# Shaping a minibinder against dihydrofolate reductase

A glutamate, set on a helix beside two phenylalanines, is the most distinctive residue of this site on dihydrofolate reductase. Our binder has 66 residues, and each round makes one or two swaps in the best version so far, the current lead. Every structure and outcome here is a model's prediction, untested by experiment.

Target sequence: MVRSLNCIVAVSQNMGIGKNGDLPWPPLRNEFRYFQRMTTTSSVEGKQNLVIMGKKTWFSIPEKNRPLKGRINLVLSRELKEPPQGAHFLARSLDDALKLTEQPELANKVDMIWIVGGSSVYKEAMNHPGHLKLFVTRIMQDFESDTFLPEIDLEKYKLLPEYPGVLSDVQEEKGIKYKFEVYEKND

Starting binder: QPYPLSDEELEEAEEFLRQFKKEVREEYGEDSEEARRILEQFMKDFREFFSSDDVDELFLELFYYR

This is the structural model for those sequences.
Amino acid sequence: MVRSLNCIVAVSQNMGIGKNGDLPWPPLRNEFRYFQRMTTTSSVEGKQNLVIMGKKTWFSIPEKNRPLKGRINLVLSRELKEPPQGAHFLARSLDDALKLTEQPELANKVDMIWIVGGSSVYKEAMNHPGHLKLFVTRIMQDFESDTFLPEIDLEKYKLLPEYPGVLSDVQEEKGIKYKFEVYEKND
Amino acid sequence: QPYPLSDEELEEAEEFLRQFKKEVREEYGEDSEEARRILEQFMKDFREFFSSDDVDELFLELFYYR
């Protein structure tokens, strides 16, 4: 079976994902803990998940927190010549990253692959042919934004009515309501 | 001596740090190396006085964007 890709993203009602190098909304601790849990938890004993991120997202992580713990960290960049300090791998494209995961040294070590941003990496992944899931947190307000998630093509992506380990009810933190959604395509 | 933070203290620290980060970036520029250096030094200093697990989660939450 072809290994599925997973994107995880939080998005405002107006499709915003960023503003001035920050999230457009105030920090939502339980939403962030959901991100950590989903990207870190492997269902296969002896394996870790792989996280794929762009260069800007990598450098947004505080130095002490790099690499993201419990996960194999891969950075996408056409500009860098080697992995940034603390990162495990560098690839020039999503296809190259996926080829790396098929190498003998990784093929038996990687469980899930998680795309964790930014906008250009989401766009590349969401348009990648094959089996893909989108784990989307819908922040149920408009927030001023300068960076946006690409349109989710609902002719390709089907909203799942439920998913194991994902809460189905509306959440609320700091007066902000949000809900967790999972979309799936296979083309 | 490091002190663990209560839930209320974590919320207060979060608001302070969010405001401090905003002010530093406004003063020196969002992408400036000076702003980055100041924020990293502050995080290092802050970690000396408070529980590392709570502080690490707080800083990652405040700075990491997807």

## Round 1: Leu58 to Phe, Leu60 to Lys

What Leu58 to Phe and Leu60 to Lys do together is sharply reduce predicted binding. The variant has no reliable pose. In the lead, Leu58 only grazes target Arg29, while Leu60 rests against target Phe32, Asn65 and Leu68. Putting a charge in that largely hydrophobic patch is plausibly costly, though the swaps cannot be separated.

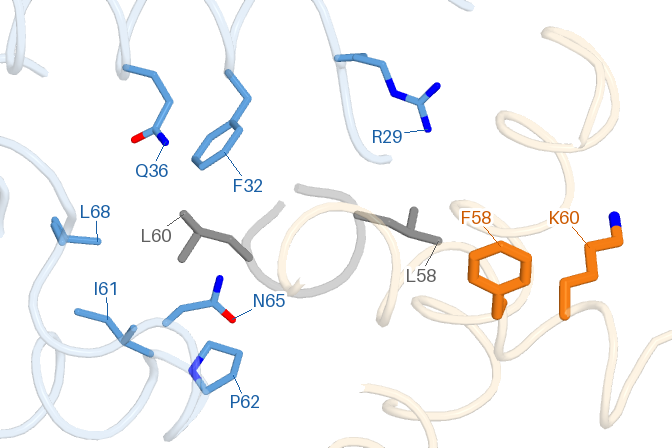
Leu58 to Phe and Leu60 to Lys, overlaid on the earlier pose near target Arg29, Phe32 and Leu68, with old side chains gray, new ones orange and target residues blue. Here and below, any dashes link polar atoms that lie close in one sampled model; only those that persist from model to model count as bonds in the text.

## Round 2: Tyr64 to Ile

Tyr64 to Ile, compared with the current lead, produces much tighter predicted binding. In this loop position, tyrosine touches target Phe32, Phe35, Thr57 and Ile61; isoleucine touches Phe35, Ile61 and Leu68. Binder Leu60, Tyr65 and Arg66 also gain contacts, so a smaller aliphatic group may let the whole segment settle in. This becomes the lead.

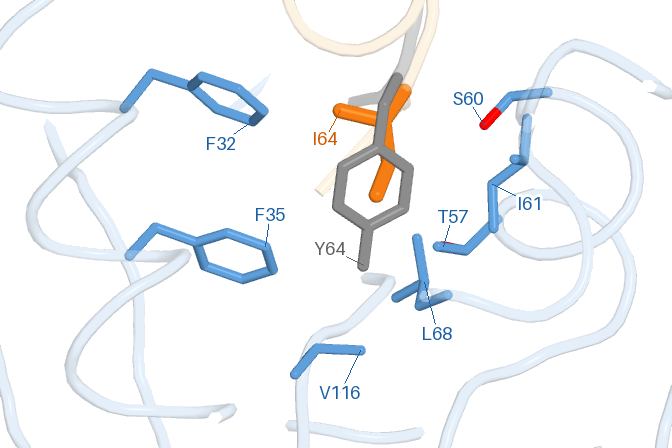
Tyr64 to Ile among target Phe32, Phe35, Ile61 and Leu68.

## Round 3: Phe59 to Lys

The predicted binding call for Phe59 to Lys is a large loss, with no dependable pose. Phe59, in helix 3, only brushes target Pro62 and Asn65, so direct contacts explain little. Its ring may support the binder's own fold.

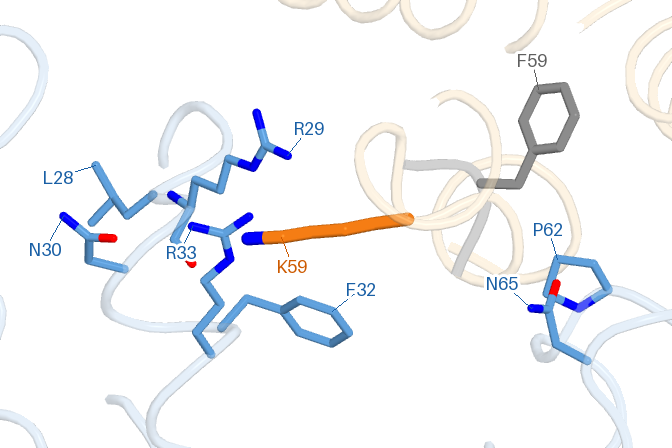
Phe59 to Lys, overlaid on the earlier pose near target Pro62 and Asn65.

## Round 4: Lys21 to His, Asp54 to Glu

The model suggests that Lys21 to His with Asp54 to Glu leaves affinity about where it was. Histidine gives up the salt bridge from helix 1 to target Asp22, but binder Arg25 gains contacts with that target loop, perhaps compensating. Position 54 makes no lasting contact either way. The lead stays.

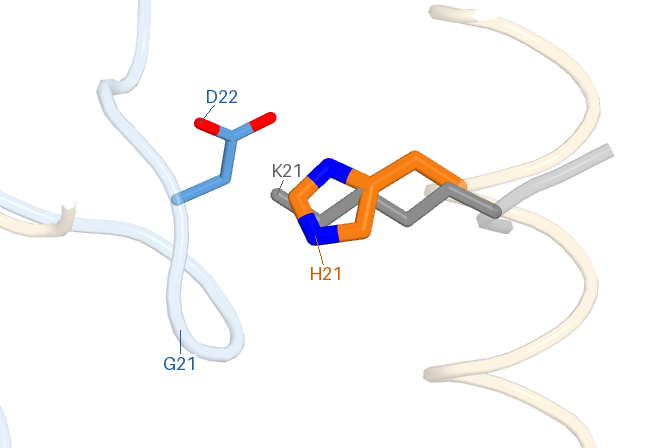
Lys21 to His beside target Gly21 and Asp22.

## Round 5: Met43 to Val

Of the current lead and the Met43 to Val variant, the better predicted binder is the lead, by far. Methionine reaches from helix 2 to target Pro62. Valine appears too short to do so, and binder Glu40 also loses its packing against target Glu63.

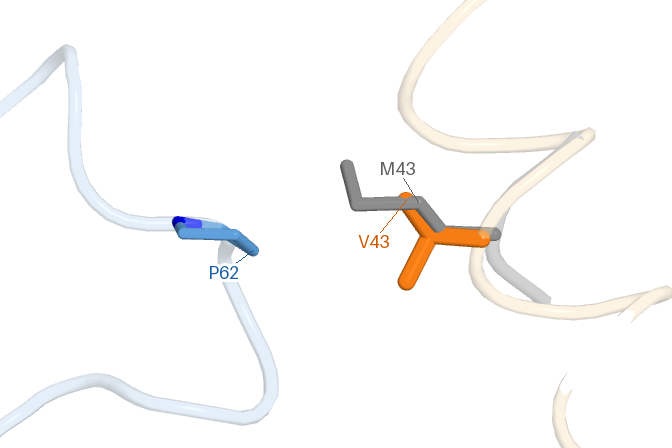
Met43 to Val opposite target Pro62.

## Round 6: Ile64 to Leu

From what the model says, Ile64 to Leu likely has little effect on binding. Leucine keeps target Phe35 and Ile61 but lets go of Leu68. The pocket seems to accept either aliphatic shape at this size. Ile64 stays.

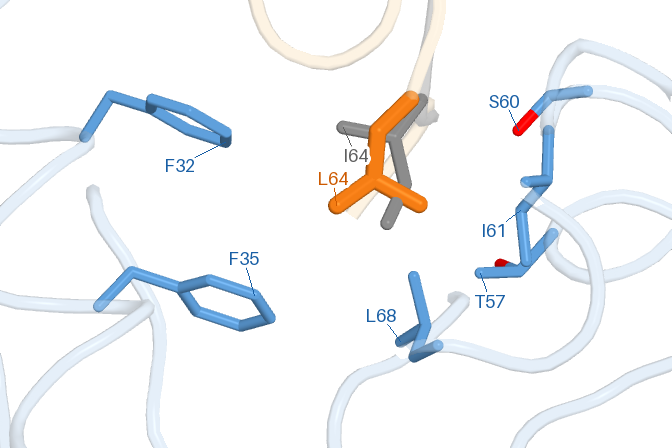
Ile64 to Leu among target Phe35, Ile61 and Leu68.

## Round 7: Glu40 to Asp

What Glu40 to Asp does, basically, is reduce predicted binding. Glu40, in helix 2, lies against target Glu63 and hydrogen-bonds to its backbone despite their like charges. The shorter aspartate loses both contacts while remaining near the repelling charge.

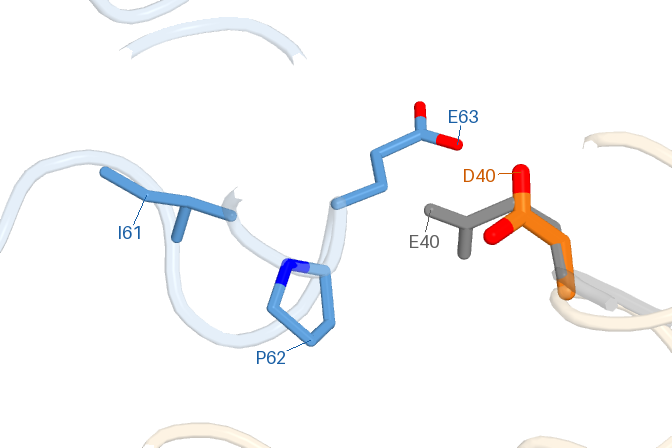
Glu40 to Asp beside target Pro62 and Glu63.

## Round 8: Asp7 to Glu, Glu40 to Gln

Asp7 to Glu with Glu40 to Gln, set against the current lead, produces looser predicted binding. Position 7 has no stable target contact in either form. Glutamine removes the repulsion and still touches target Glu63, but lacks the backbone hydrogen bond. That loss, shared with aspartate, suggests the bond matters, although the second swap clouds the comparison.

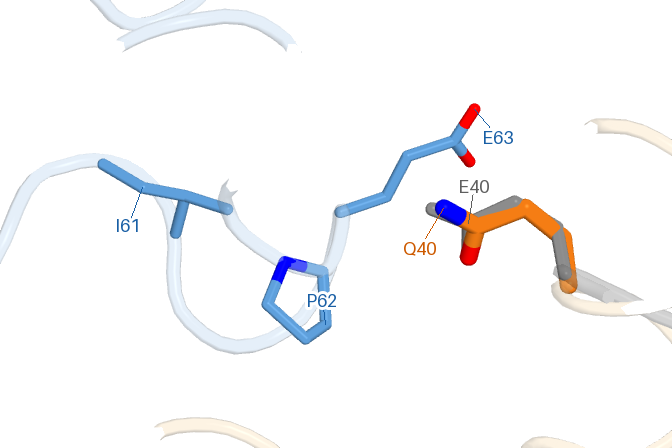
Glu40 to Gln beside target Pro62 and Glu63.

## Round 9: Glu30 to Val, Arg47 to His

The model's binding call for Glu30 to Val with Arg47 to His is a loss. Valine preserves the binder loop's contact with target Asn20. Histidine, in helix 2, still meets target Lys64 but drops arginine's hydrogen bond to target Asn65, making it the likelier cause.

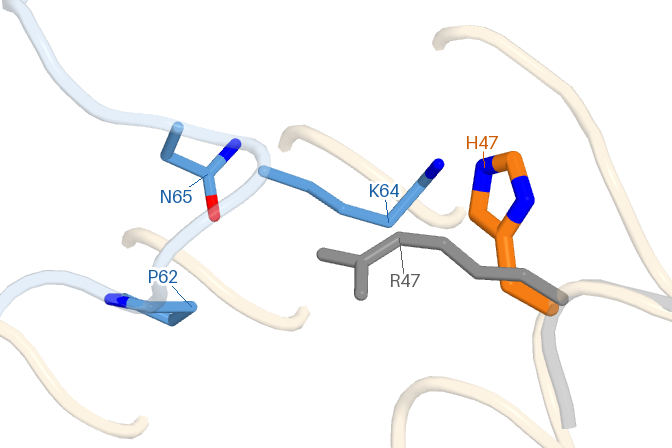
Arg47 to His near target Lys64 and Asn65.

## Round 10: Arg36 to Asn, Asp56 to Ile

The model suggests that Arg36 to Asn with Asp56 to Ile leaves affinity far lower than before, and no trustworthy pose emerges. Arg36 has no persistent target contact, while Asp56 hydrogen-bonds through its backbone to target Asn65. Isoleucine has the same backbone, so the contacts leave this result unexplained.

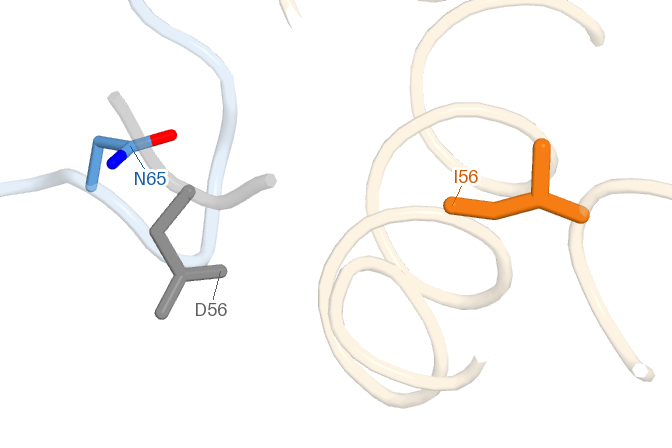
Asp56 to Ile, overlaid on the earlier pose beside target Asn65.

## Round 11: Glu57 to Leu, Ile64 to Val

Between the current lead and the variant with Glu57 to Leu and Ile64 to Val, the model strongly prefers the lead. Leu57 keeps target Phe32 and adds Arg29 and Arg33, but cannot complement their charges. Val64 trades target Phe35 and Leu68 for Phe32, perhaps underfilling the pocket. Either swap could be responsible.

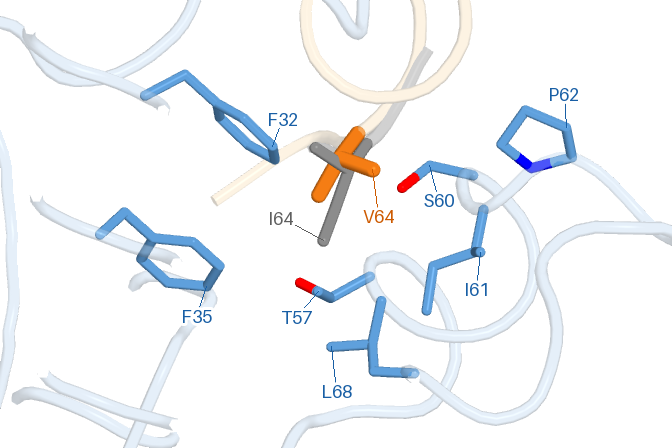
Ile64 to Val among target Phe32, Phe35, Ile61 and Leu68.

## Round 12: Arg47 to Lys

From what the model says, Arg47 to Lys likely diminishes binding. Lysine loses the hydrogen bond to target Asn65 and brings its charge close to target Lys64. Together with histidine's result, this suggests that arginine's long reach and hydrogen-bonding tip matter more than positive charge alone.

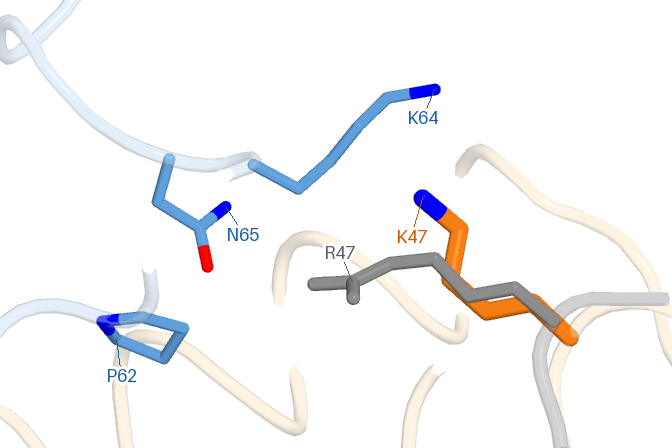
Arg47 to Lys near target Lys64 and Asn65.

## Round 13: Leu10 to Phe, Glu61 to Met

What Leu10 to Phe and Glu61 to Met do together is boost predicted binding. Phe10, in helix 1, lies against target Arg29, which leucine only grazed. Met61, in helix 3, gives up a hydrogen bond to Arg29's backbone but keeps the packing against target Pro27, Arg29 and Phe32, a surface that may suit a nonpolar chain. Binder Asp7 and Glu57 gain salt bridges to Arg29. Neither swap is tested alone, and both enter the lead.

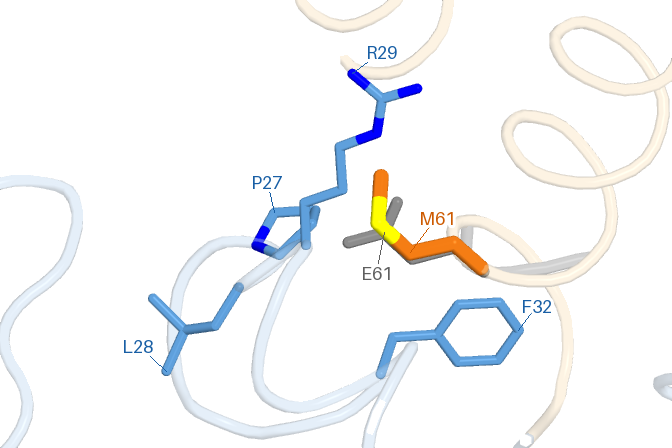
Glu61 to Met against target Pro27, Arg29 and Phe32.

## Round 14: Tyr65 to Ile

Tyr65 to Ile, compared with the current lead, produces roughly equivalent predicted binding. Isoleucine loses contact with target Gly18 and Asp22 and the hydrogen bond to Thr147. The backbone hydrogen bonds to target Thr57 and Ser60 persist, and may count for more than the ring. Tyr65 stays.

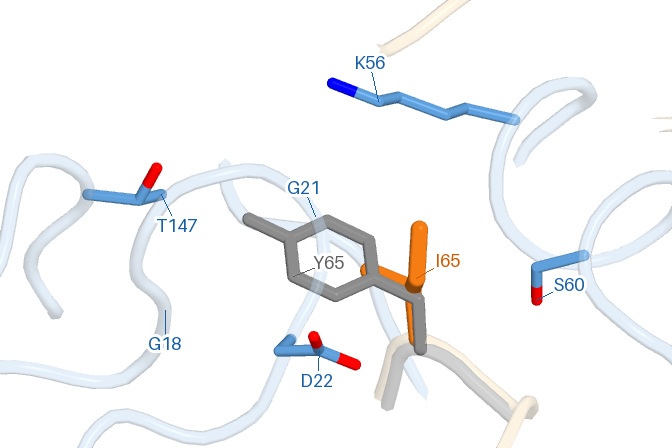
Tyr65 to Ile near target Gly21, Lys56, Ser60 and Thr147.

## Round 15: Arg18 to Met, Phe59 to His

The predicted binding call for Arg18 to Met with Phe59 to His is essentially no change. Methionine covers target Pro27 as arginine does, so charge seems dispensable there. His59 still skims target Pro62 and Asn65, and its ring may preserve something that lysine could not. Neither swap is kept.

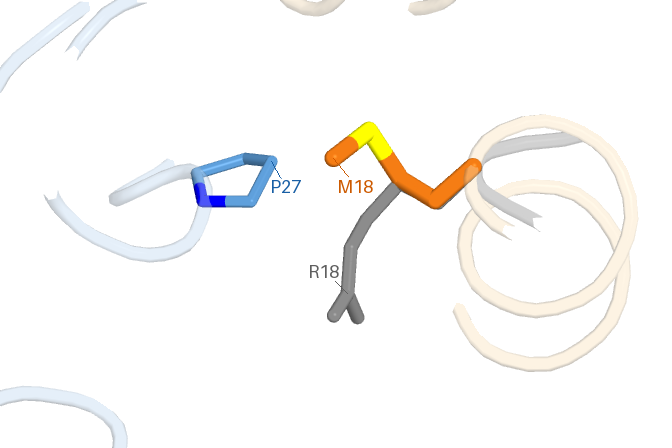
Arg18 to Met beside target Pro27.

## Round 16: Phe10 to Glu

The model suggests that Phe10 to Glu leaves affinity lower than before. Glu10 and binder Glu14 form salt bridges to target Arg29, while those from binder Asp7, Asp54 and Glu57 disappear. The added acid seems merely to change the arginine's partners, and may crowd an already acidic surface.

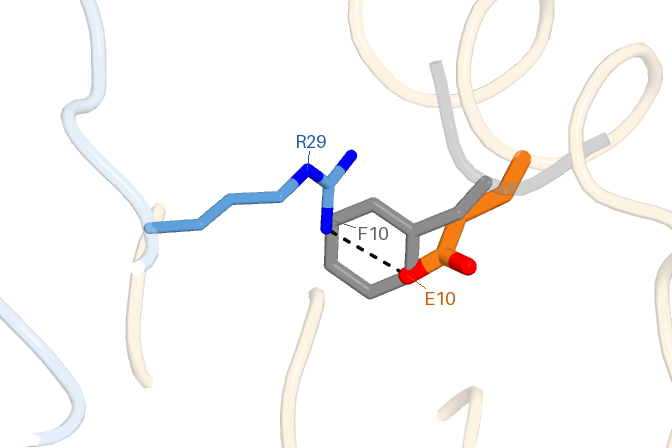
Phe10 to Glu beside target Arg29.

## Round 17: Phe10 to Leu, Tyr65 to Asp

Of the current lead and the variant with Phe10 to Leu and Tyr65 to Asp, neither is predicted to bind clearly better. Leu10 barely reaches target Arg29, and the same salt bridges vanish as in round 16, so their loss alone cannot explain that result. Asp65 sheds most of tyrosine's contacts but keeps the backbone bonds to target Thr57 and Ser60. The lead stands.

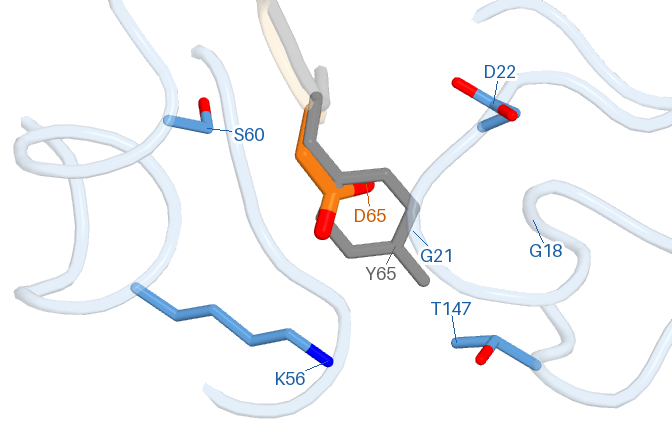
Tyr65 to Asp near target Gly21, Lys56, Ser60 and Thr147.

## Round 18: Met43 to Phe

From what the model says, Met43 to Phe likely weakens binding. The ring leaves target Pro62 and only grazes Lys64, while binder Arg47 loses its hydrogen bond to target Asn65. Since valine also misses Pro62, this position seems to need length and flexibility together.

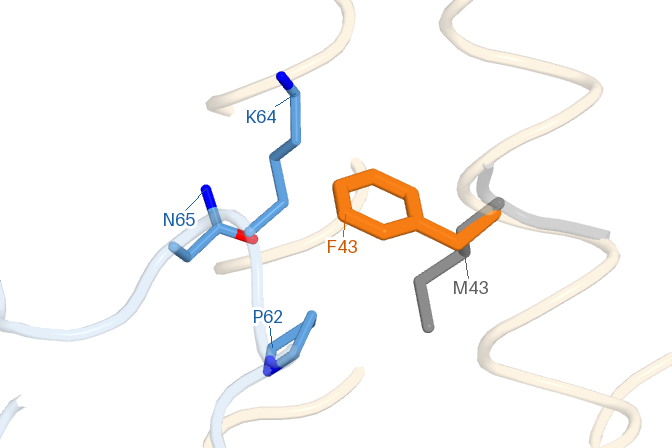
Met43 to Phe near target Pro62, Lys64 and Asn65.

## The resulting design and its lessons

The best design comes from round 13 and carries Leu10 to Phe, Glu61 to Met and Tyr64 to Ile. It is predicted to bind far better than the starting binder, with a confidently modelled interface.

Final binder: QPYPLSDEEFEEAEEFLRQFKKEVREEYGEDSEEARRILEQFMKDFREFFSSDDVDELFLMLFIYR

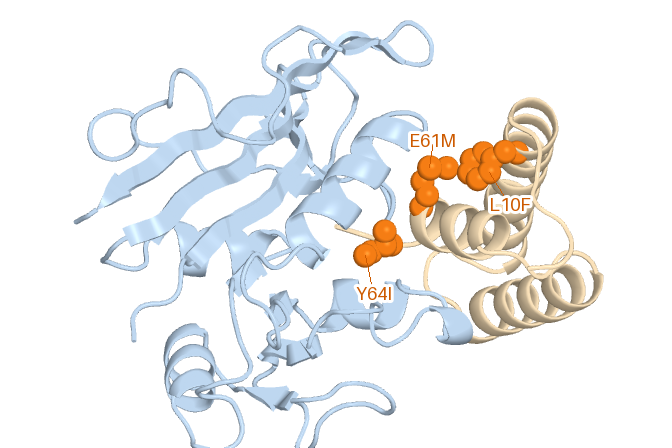
The whole final complex, with the target pale blue, the binder pale orange and the side chains changed from the start shown as orange spheres.

The predictions favor a hydrophobic center: isoleucine or leucine at binder position 64 against target Phe35 and Ile61, with Leu60 and Met61 covering target Phe32. Beside it, binder Arg66 forms a salt bridge to the site's distinctive glutamate, target Glu31, though no swap tests it.

Along helix 2, they favor side chains with reach: Glu40 for the backbone of target Glu63, Met43 for Pro62 and Arg47 for Asn65. Binder position 10 does best nonpolar and position 59 with a ring, while positions 18, 21 and 65 appear more forgiving.

The model argues against shortening those helix 2 residues, placing a bulky ring at binder position 43 or 64, or putting glutamate at 10 or lysine at 59. Lys60, Ile56, Leu57 and Val64 also warrant caution, although each fares poorly only as part of a pair.